User: How does a nanobody grip a surface where acidic side chains lie among greasy ones? The target is the bacterial antitoxin HicB: MDYQYPAQLTKLDNGSVMAEFRDVPEALTHGADEENALTWARDALLVALSGYMDDRRPIPPPTKPKRGEPVVEVPPLQAMKLAIYQAMLEQQVTQATLGEQMGIDGRQVRRILDLDHNTRIDHLLRALDVLGKRISVAISNAA

The starting nanobody is: DVQLQASGGGSVQAGGSLRLSCVASQNISSFRIMGWYRQVPGSQRERVALIGSHVSKYAGSVEGRFTISRDNAKNSIYLQMNNLKPEDSAVYYCRALSRHGYWGQGTQVTVSS

Here is the predicted structure of the unmutated complex.
Amino acid sequence: MDYQYPAQLTKLDNGSVMAEFRDVPEALTHGADEENALTWARDALLVALSGYMDDRRPIPPPTKPKRGEPVVEVPPLQAMKLAIYQAMLEQQVTQATLGEQMGIDGRQVRRILDLDHNTRIDHLLRALDVLGKRISVAISNAA
Amino acid sequence: DVQLQASGGGSVQAGGSLRLSCVASQNISSFRIMGWYRQVPGSQRERVALIGSHVSKYAGSVEGRFTISRDNAKNSIYLQMNNLKPEDSAVYYCRALSRHGYWGQGTQVTVSS
């Protein structure tokens, strides 16, 4: 699953810009201009996705960008955490069970699933491995 | 630990108005998004209104009738509900999102024909 969400920007009467995501409605913010609004939109997106995880809801899949829609990417570390969460939800694996299978306590499992915690990549890879998931890394030219 | 206290529910005839309040136990300027949700027994909670620092968004079914607002000095958000309809009857919950999501306890709204 690719965690890249198209954003919708709307110029407001006071000259500021609202940013929202049709795929993640809770991710709502604003900025002084388009660039500023998009900067805040990534944080708003991560906060909103944390709410889905807290509610034990599926992560909304992104739709294809329409013409002119900028795309906001979830950073790789957080994308791996979302993937771990989604795999747990699909496989009905509890936090207790994941901790047991990894040999770690519940506090460490909560950190793996915390989008704000800077978890080591080897811990995230181990969690994915336990859940029967593999990642591949592709490097492309910047646009 | 964040606590959210929702109040202001009650019974009203169709066409009437109610104002819901949600008071947070700490400074609400730290929350990225706050909002109101509602739930009818047997259904999932549905989003009614969201508010950021200076922007708001509404479900289509309530747009033009409901107004969400915030007062950082009182650590509160509000939902002004006008022209209420029987289908607006539900338990209303406030929610706050920062690094974690928090729910208030519900307040019942009942709209009679």
């Amino acid at each position: 699953m690719d965690y890249q969400y198209p954003a919708q920007l709307t110029k407001l009467d006071n000259g500021s810009v609202m940013a929202e995501f049709r795929d993640v409605p809770e991710a709502l913010t604003h900025g002084a201009d388009e660039e500023n609004a998009l900067t805040w939109a990534r944080d708003a997106l991560l906060v909103a996705l944390s709410g889905y995880m807290d509610d034990r809801r599926p992560i909304p899949p992104p739709t294809k960008p329409k013409r002119g829609e900028p795309v906001v990417e979830v950073p790789p570390l957080q994308a791996m955490k979302l993937a771990i969460y989604q795999a747990m939800l699909e496989q009905q694996v509890t936090q207790a069970t994941l901790g047991e299978q990894m040999g770690i306590d519940g506090r460490q499992v909560r950190r793996i699933l915390d989008l704000d915690h800077n978890t080591r990549i080897d811990h995230l890879l181990r969690a994915l491995d336990v859940l029967g998931k593999r990642i591949s890394v592709a490097i492309s030219n910047a646009a | 630990d964040v606590q959210l206290q929702a109040s202001g529910g009650g019974s009203v005839q169709a066409g009437g108005s109610l104002r819901l309040s949600c008071v947070a136990s700490q400074n609400i300027s730290s929350f990225r998004i706050m909002g109101w949700y509602r739930q009818v027994p047997g259904s999932q909670r549905e989003r009614v209104a969201l508010i950021g620092s200076h922007v708001s968004k509404y479900a289509g079914s309530v747009e033009g009738r409901f107004t969400i607002s915030r007062d950082n000095a009182k650590n509160s958000i509000y939902l002004q509900m006008n022209n209420l309809k029987p289908e607006d009857s539900a338990v209303y919950y406030c929610r706050a999102l920062s690094r974690h999501g928090y729910w208030g306890q519900g307040t019942q709204v009942t709209v009679s024909s």

Model: It has to accommodate the charges while covering the nonpolar patches. Every structure and outcome here is computed, not measured. Numbering runs sequentially along each chain, without an antibody scheme, and the baseline is the best design so far.

User: Does Arg99Leu, in CDR3, give the target a stronger partner than the starting design?

Model: No, a weaker one is predicted. Arg99 packs against the target's Asp116 and forms a salt bridge with it. Leucine cannot pair with that charge, and the variant has no reliable pose.

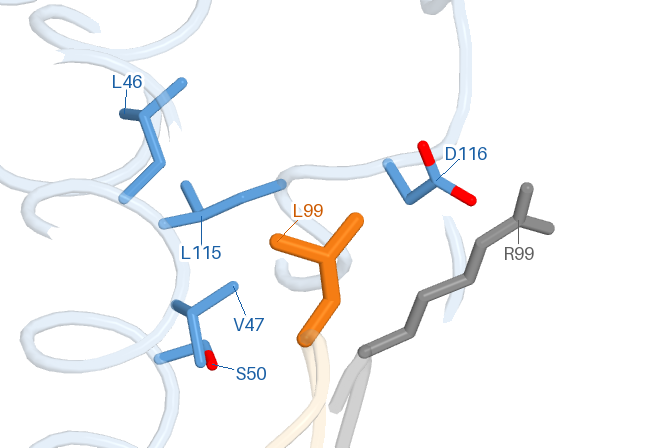
Arg99Leu near target Leu46, Val47 and Asp116, with the old side chain gray, the new one orange and target residues blue. These views use one predicted model apiece and draw its polar contacts as dashes; some don't hold up in repeat predictions, and the text doesn't count them.

User: If we introduce Ser98Arg next door, should the binder improve?

Model: No, expect no meaningful change. Either side chain only grazes the target's Val47, and the added charge finds no partner.

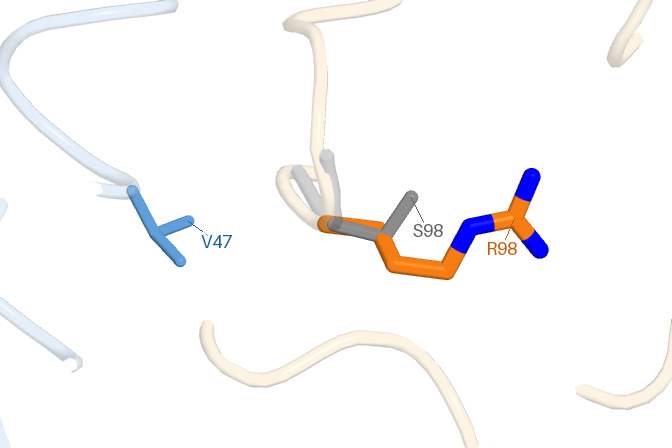
Ser98Arg beside target Val47.

User: Is the Val55Asp variant, in CDR2, a stronger or weaker binder?

Model: Much weaker, by prediction. Val55 nestles against the target's Met18, Leu28, Thr29 and His30. Burying a carboxylate on this largely nonpolar strand surface is probably costly, and no dependable pose emerges.

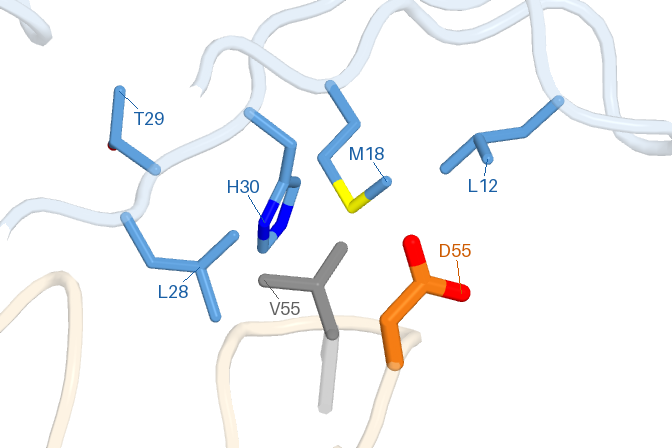
Val55Asp among target Met18, Leu28, Thr29 and His30.

User: How does Val55Thr stack up against the baseline?

Model: Far behind it in predicted binding, again with an uncertain pose. Threonine keeps valine's shape but trades a methyl for a hydroxyl, suggesting that this patch dislikes even modest polarity.

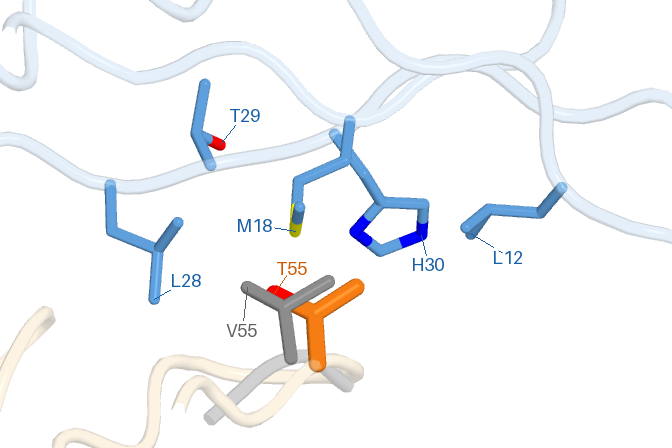
Val55Thr among target Met18, Leu28, Thr29 and His30.

User: Tell me what Leu97Ala, in CDR3, does to affinity.

Model: It sharply lowers predicted affinity. Leu97 rests against the target's Glu26, whereas the alanine variant cannot be placed with confidence. The larger side chain may fill space or brace the loop.

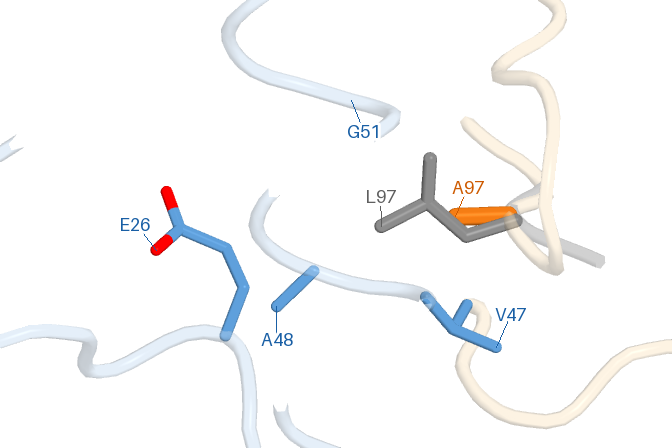
Leu97Ala, laid onto the earlier design's pose, near target Glu26 and Val47.

User: Is Leu97Ser likely to strengthen binding?

Model: No, it is predicted to weaken it greatly, leaving the pose unresolved. A hydroxyl is no substitute for leucine's packing on the target's Glu26, so both replacements point to a need for bulk.

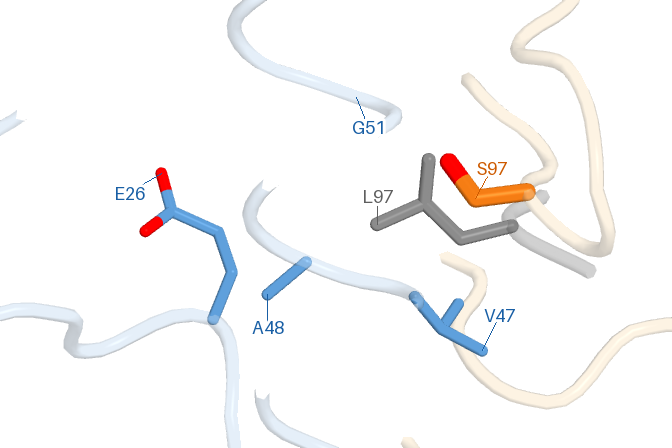
Leu97Ser near target Glu26 and Val47.

User: Do Ile33Phe, Lys57Asn and Gly101Lys together make a stronger partner?

Model: No, a far weaker one in the prediction. In the baseline, Ile33 in CDR1 packs on the target's Leu28, Lys57 in CDR2 pairs with its Glu20, and the backbone of Gly101 in CDR3 hydrogen-bonds to its Asp54. The variant has no trustworthy pose, and the blame cannot be divided.

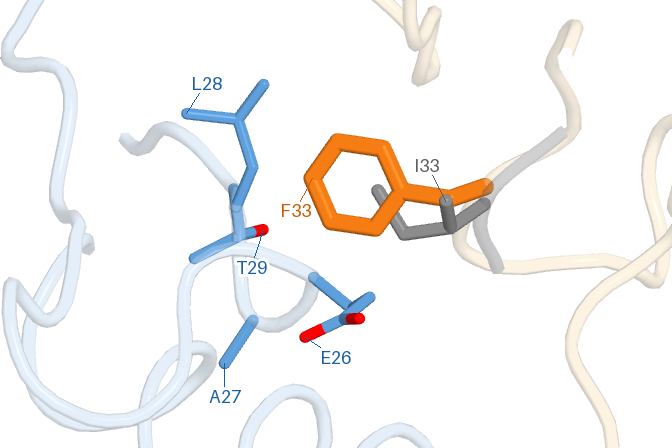
Ile33Phe, laid onto the earlier design's pose, near target Glu26, Ala27, Leu28 and Thr29.

User: If we introduce Gly52Ser in CDR2, should we expect improvement?

Model: Yes, a large improvement is expected. Glycine makes no steady contact, while serine packs on the target's Leu28 and hydrogen-bonds to its backbone. The binder's Lys57 also settles against Leu28 as Ile33 leaves it. A small polar side chain seems well suited to anchoring this strand. This becomes the baseline.

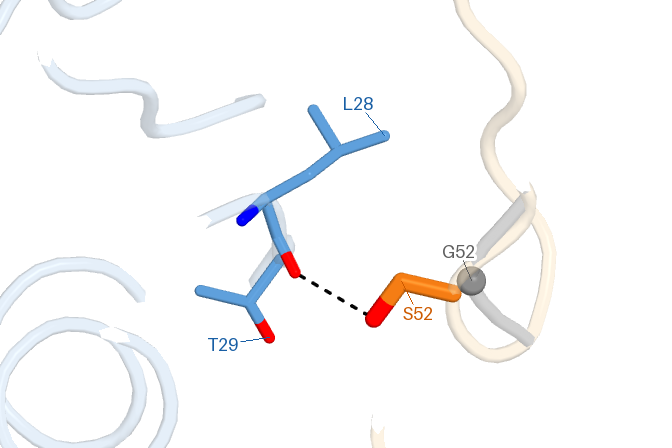
Gly52Ser beside target Leu28 and Thr29.

User: Is the neighboring Ser53Gln variant stronger or weaker?

Model: Neither, it is predicted to be about on par. Both residues just brush the target's His30. The binder's Ile33 gains packing on the target's Glu26, without evident benefit, so Ser53 stays.

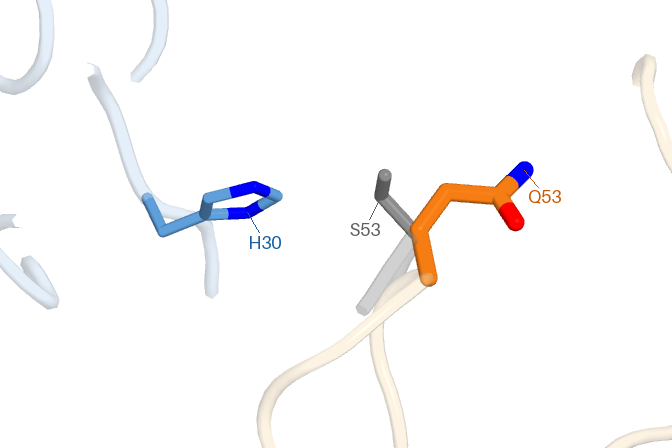
Ser53Gln beside target His30.

User: How does the combination of His54Met, Arg99Leu and Gly101Ser stack up?

Model: Ahead in predicted binding, so all three carry forward. Met54 in CDR2 packs on the target's His30, as histidine did. Leu99 gives up arginine's salt bridges to the target's Asp43 and Asp116, but covers Leu46 and Val47 while still touching Asp116. Ser101 keeps the backbone hydrogen bond to the target's Asp54 and adds one from its side chain.

Elsewhere, the binder's Ser53 and Ser98 gain hydrogen bonds to the target's His30 and Ser50, respectively, while its Trp103 loses one to Asp55. No single change can take the credit. Arg99Leu fared worse alone in the starting design, so its effect may depend on its surroundings.

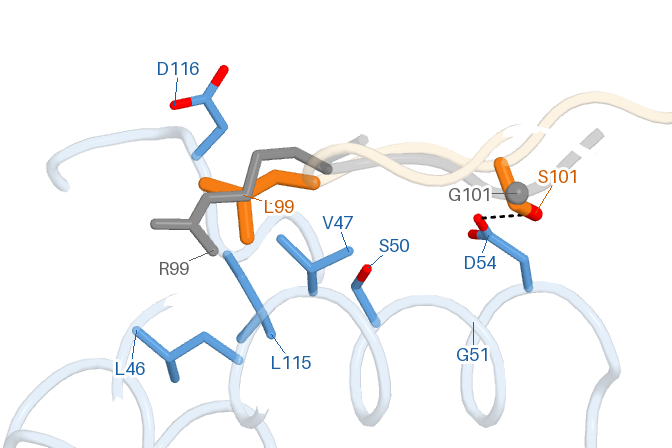
Arg99Leu and Gly101Ser near target Leu46, Val47, Asp54 and Asp116.

User: Tell me what Ser101Ala does to affinity.

Model: It lowers predicted affinity. Alanine packs on the target's Asp54 but loses both hydrogen bonds to it. The binder's Arg95 gains a salt bridge to Asp54 and Trp103 regains its bond to Asp55, yet these do not compensate. Serine's polarity probably suits this acidic spot.

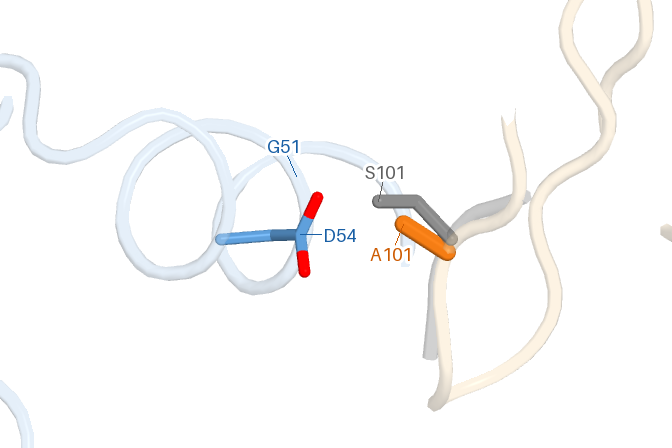
Ser101Ala near target Gly51 and Asp54.

User: Is Ser98Asn likely to strengthen binding?

Model: No, it is predicted to be neutral. The backbone hydrogen bond to the target's Ser50 disappears, and asparagine only skims Val47. The binder's Ser101 also loses its side-chain bond to the target's Asp54, so that bond alone may not explain serine's advantage over alanine.

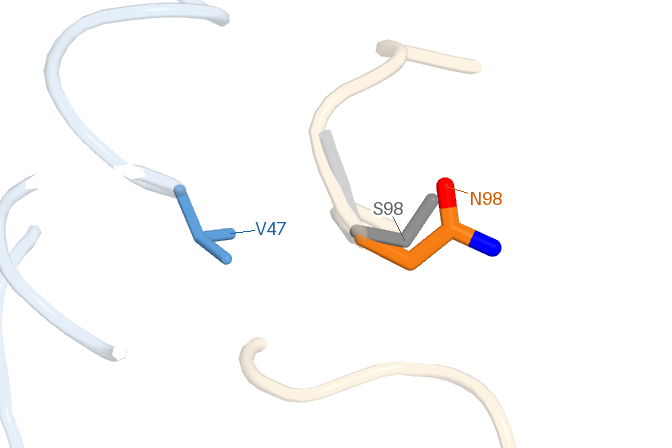
Ser98Asn beside target Val47.

User: Does Met54Asp give the target a stronger partner?

Model: No, an equivalent one is predicted. Aspartate scarcely reaches the target's His30, which also loses its hydrogen bond from the binder's Ser53. Both contacts appear dispensable, and Met54 stays.

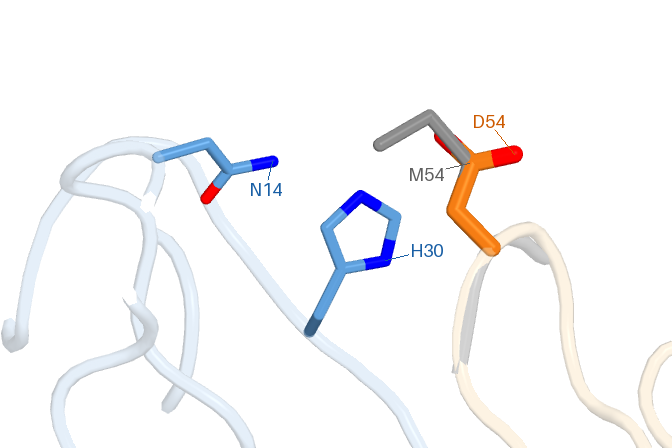
Met54Asp near target Asn14 and His30.

User: If we introduce Arg32Asn in CDR1, should the binder improve?

Model: No, expect a steep decline. Arg32 lies along a target helix, packing on Trp40, Ala44 and Val47 and forming a salt bridge with Asp43. Short, neutral asparagine keeps only Val47. Other contacts shift too: the binder's Ser52 lets go of the target's Leu28, and its Arg95 approaches the like charge of the target's Arg57. Arginine's reach and charge may hold the whole interface in register.

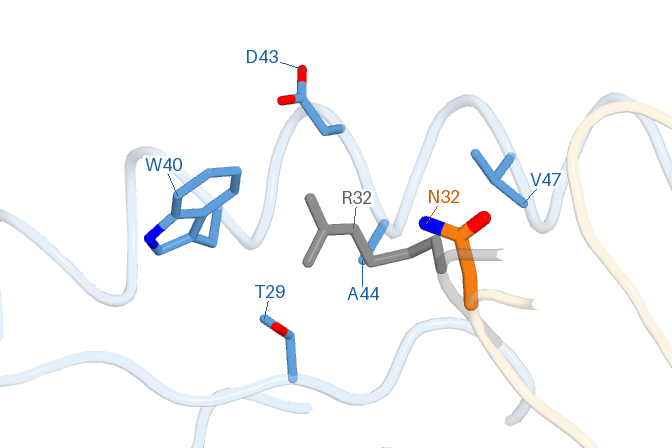
Arg32Asn near target Trp40, Asp43, Ala44 and Val47.

User: Is the Ser53Gly variant stronger or weaker?

Model: Stronger, by prediction, and it becomes the baseline. Serine's hydrogen bond to the target's His30 is lost and glycine hardly touches that residue, so the contacts do not explain the gain. Glycine may let CDR2 turn more comfortably.

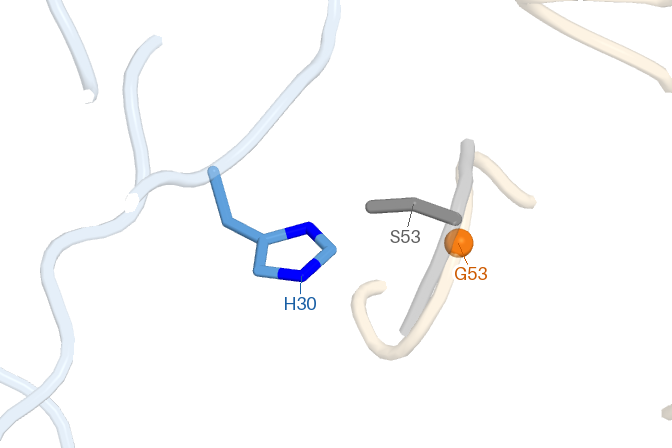
Ser53Gly beside target His30.

User: How do Arg32Tyr, Met54Thr and His100Asn together stack up?

Model: Far behind in predicted binding. Tyr32 hydrogen-bonds to the backbone of the target's Trp40 and packs on Asp43, Ala44 and Val47, but forms no salt bridge. Thr54 has only a glancing contact with the target's His30, and position 100 in CDR3 stays peripheral. The binder's Ser101 also loses its side-chain bond to Asp54. Losing arginine is a plausible cause, given Arg32Asn, but this trial does not isolate it.

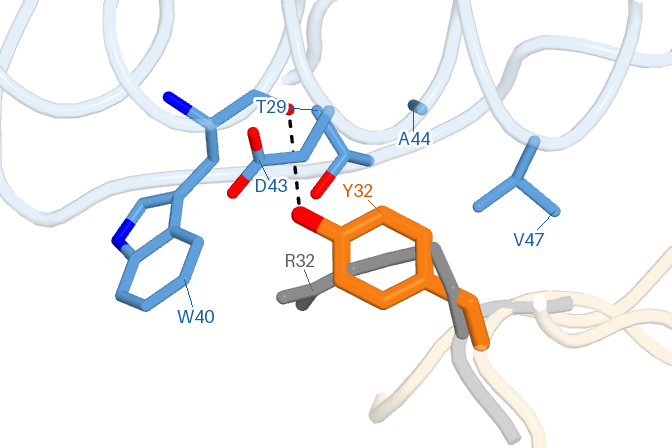
Arg32Tyr near target Trp40, Asp43, Ala44 and Val47.

User: Tell me what Met54Thr, Ser56Thr and Ser98Leu together do to affinity.

Model: They greatly lower predicted affinity. Thr54 loosens the packing on the target's His30, while positions 56 and 98 make only faint contacts before and after. Although the binder's Ser101 gains packing on the target's Asp54, its Arg32 loses Ala44 and its Leu99 loses Leu46 and Val47. The weaker hold on the helix may matter, but no one change can be blamed.

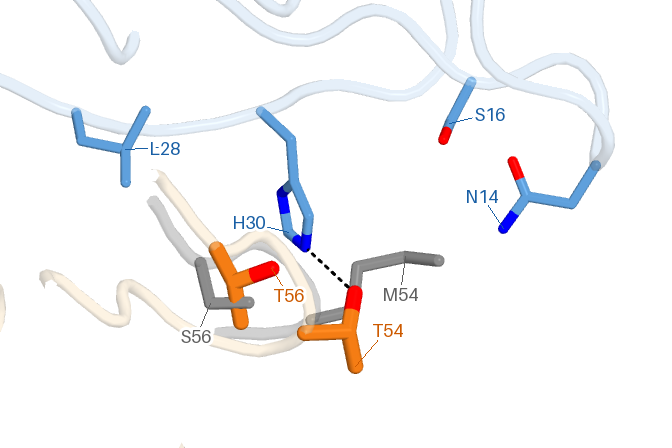
Met54Thr and Ser56Thr near target Asn14, Ser16, Leu28 and His30.

User: Which design is best overall, and what does this target want?

Model: The best carries Gly52Ser, Ser53Gly, His54Met, Arg99Leu and Gly101Ser. Its interface is confidently modelled, and its predicted binding is far better than the start's: DVQLQASGGGSVQAGGSLRLSCVASQNISSFRIMGWYRQVPGSQRERVALISGMVSKYAGSVEGRFTISRDNAKNSIYLQMNNLKPEDSAVYYCRALSLHSYWGQGTQVTVSS

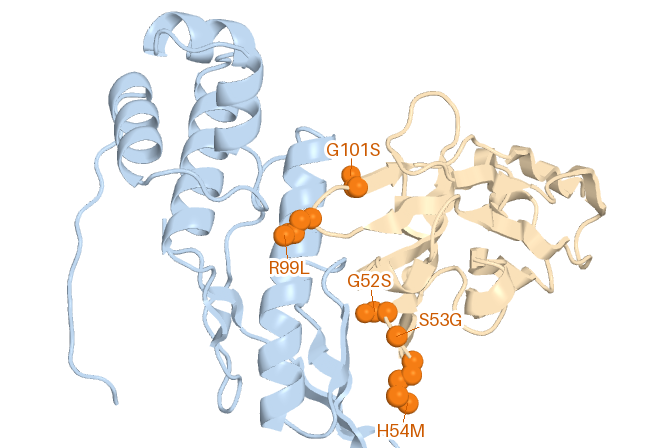
The final complex, with the target pale blue, the binder pale orange and side chains that differ from the start as orange spheres.

On the target's strands, the predictions favor a nonpolar valine at binder position 55 and a serine at 52 that reaches the backbone of Leu28, with glycine at 53. Along the helix, they favor a long, positive arginine at 32 beside the target's Asp43 and serine at 101 facing its Asp54. Leucine at 99 fits against the target's Leu46 and Val47, though it succeeds only in combination. Leucine's bulk is also preferred at 97, even without a steady contact in the final model.

The binder's Arg47, Lys57 and Arg95 pair with the target's Glu26, Glu20 and Asp55, respectively, but none is tested alone. Positions 54 and 98 tolerate the single changes tried. The predictions argue against polarity at 55, small residues at 97, alanine at 101, and giving up the arginine at 32.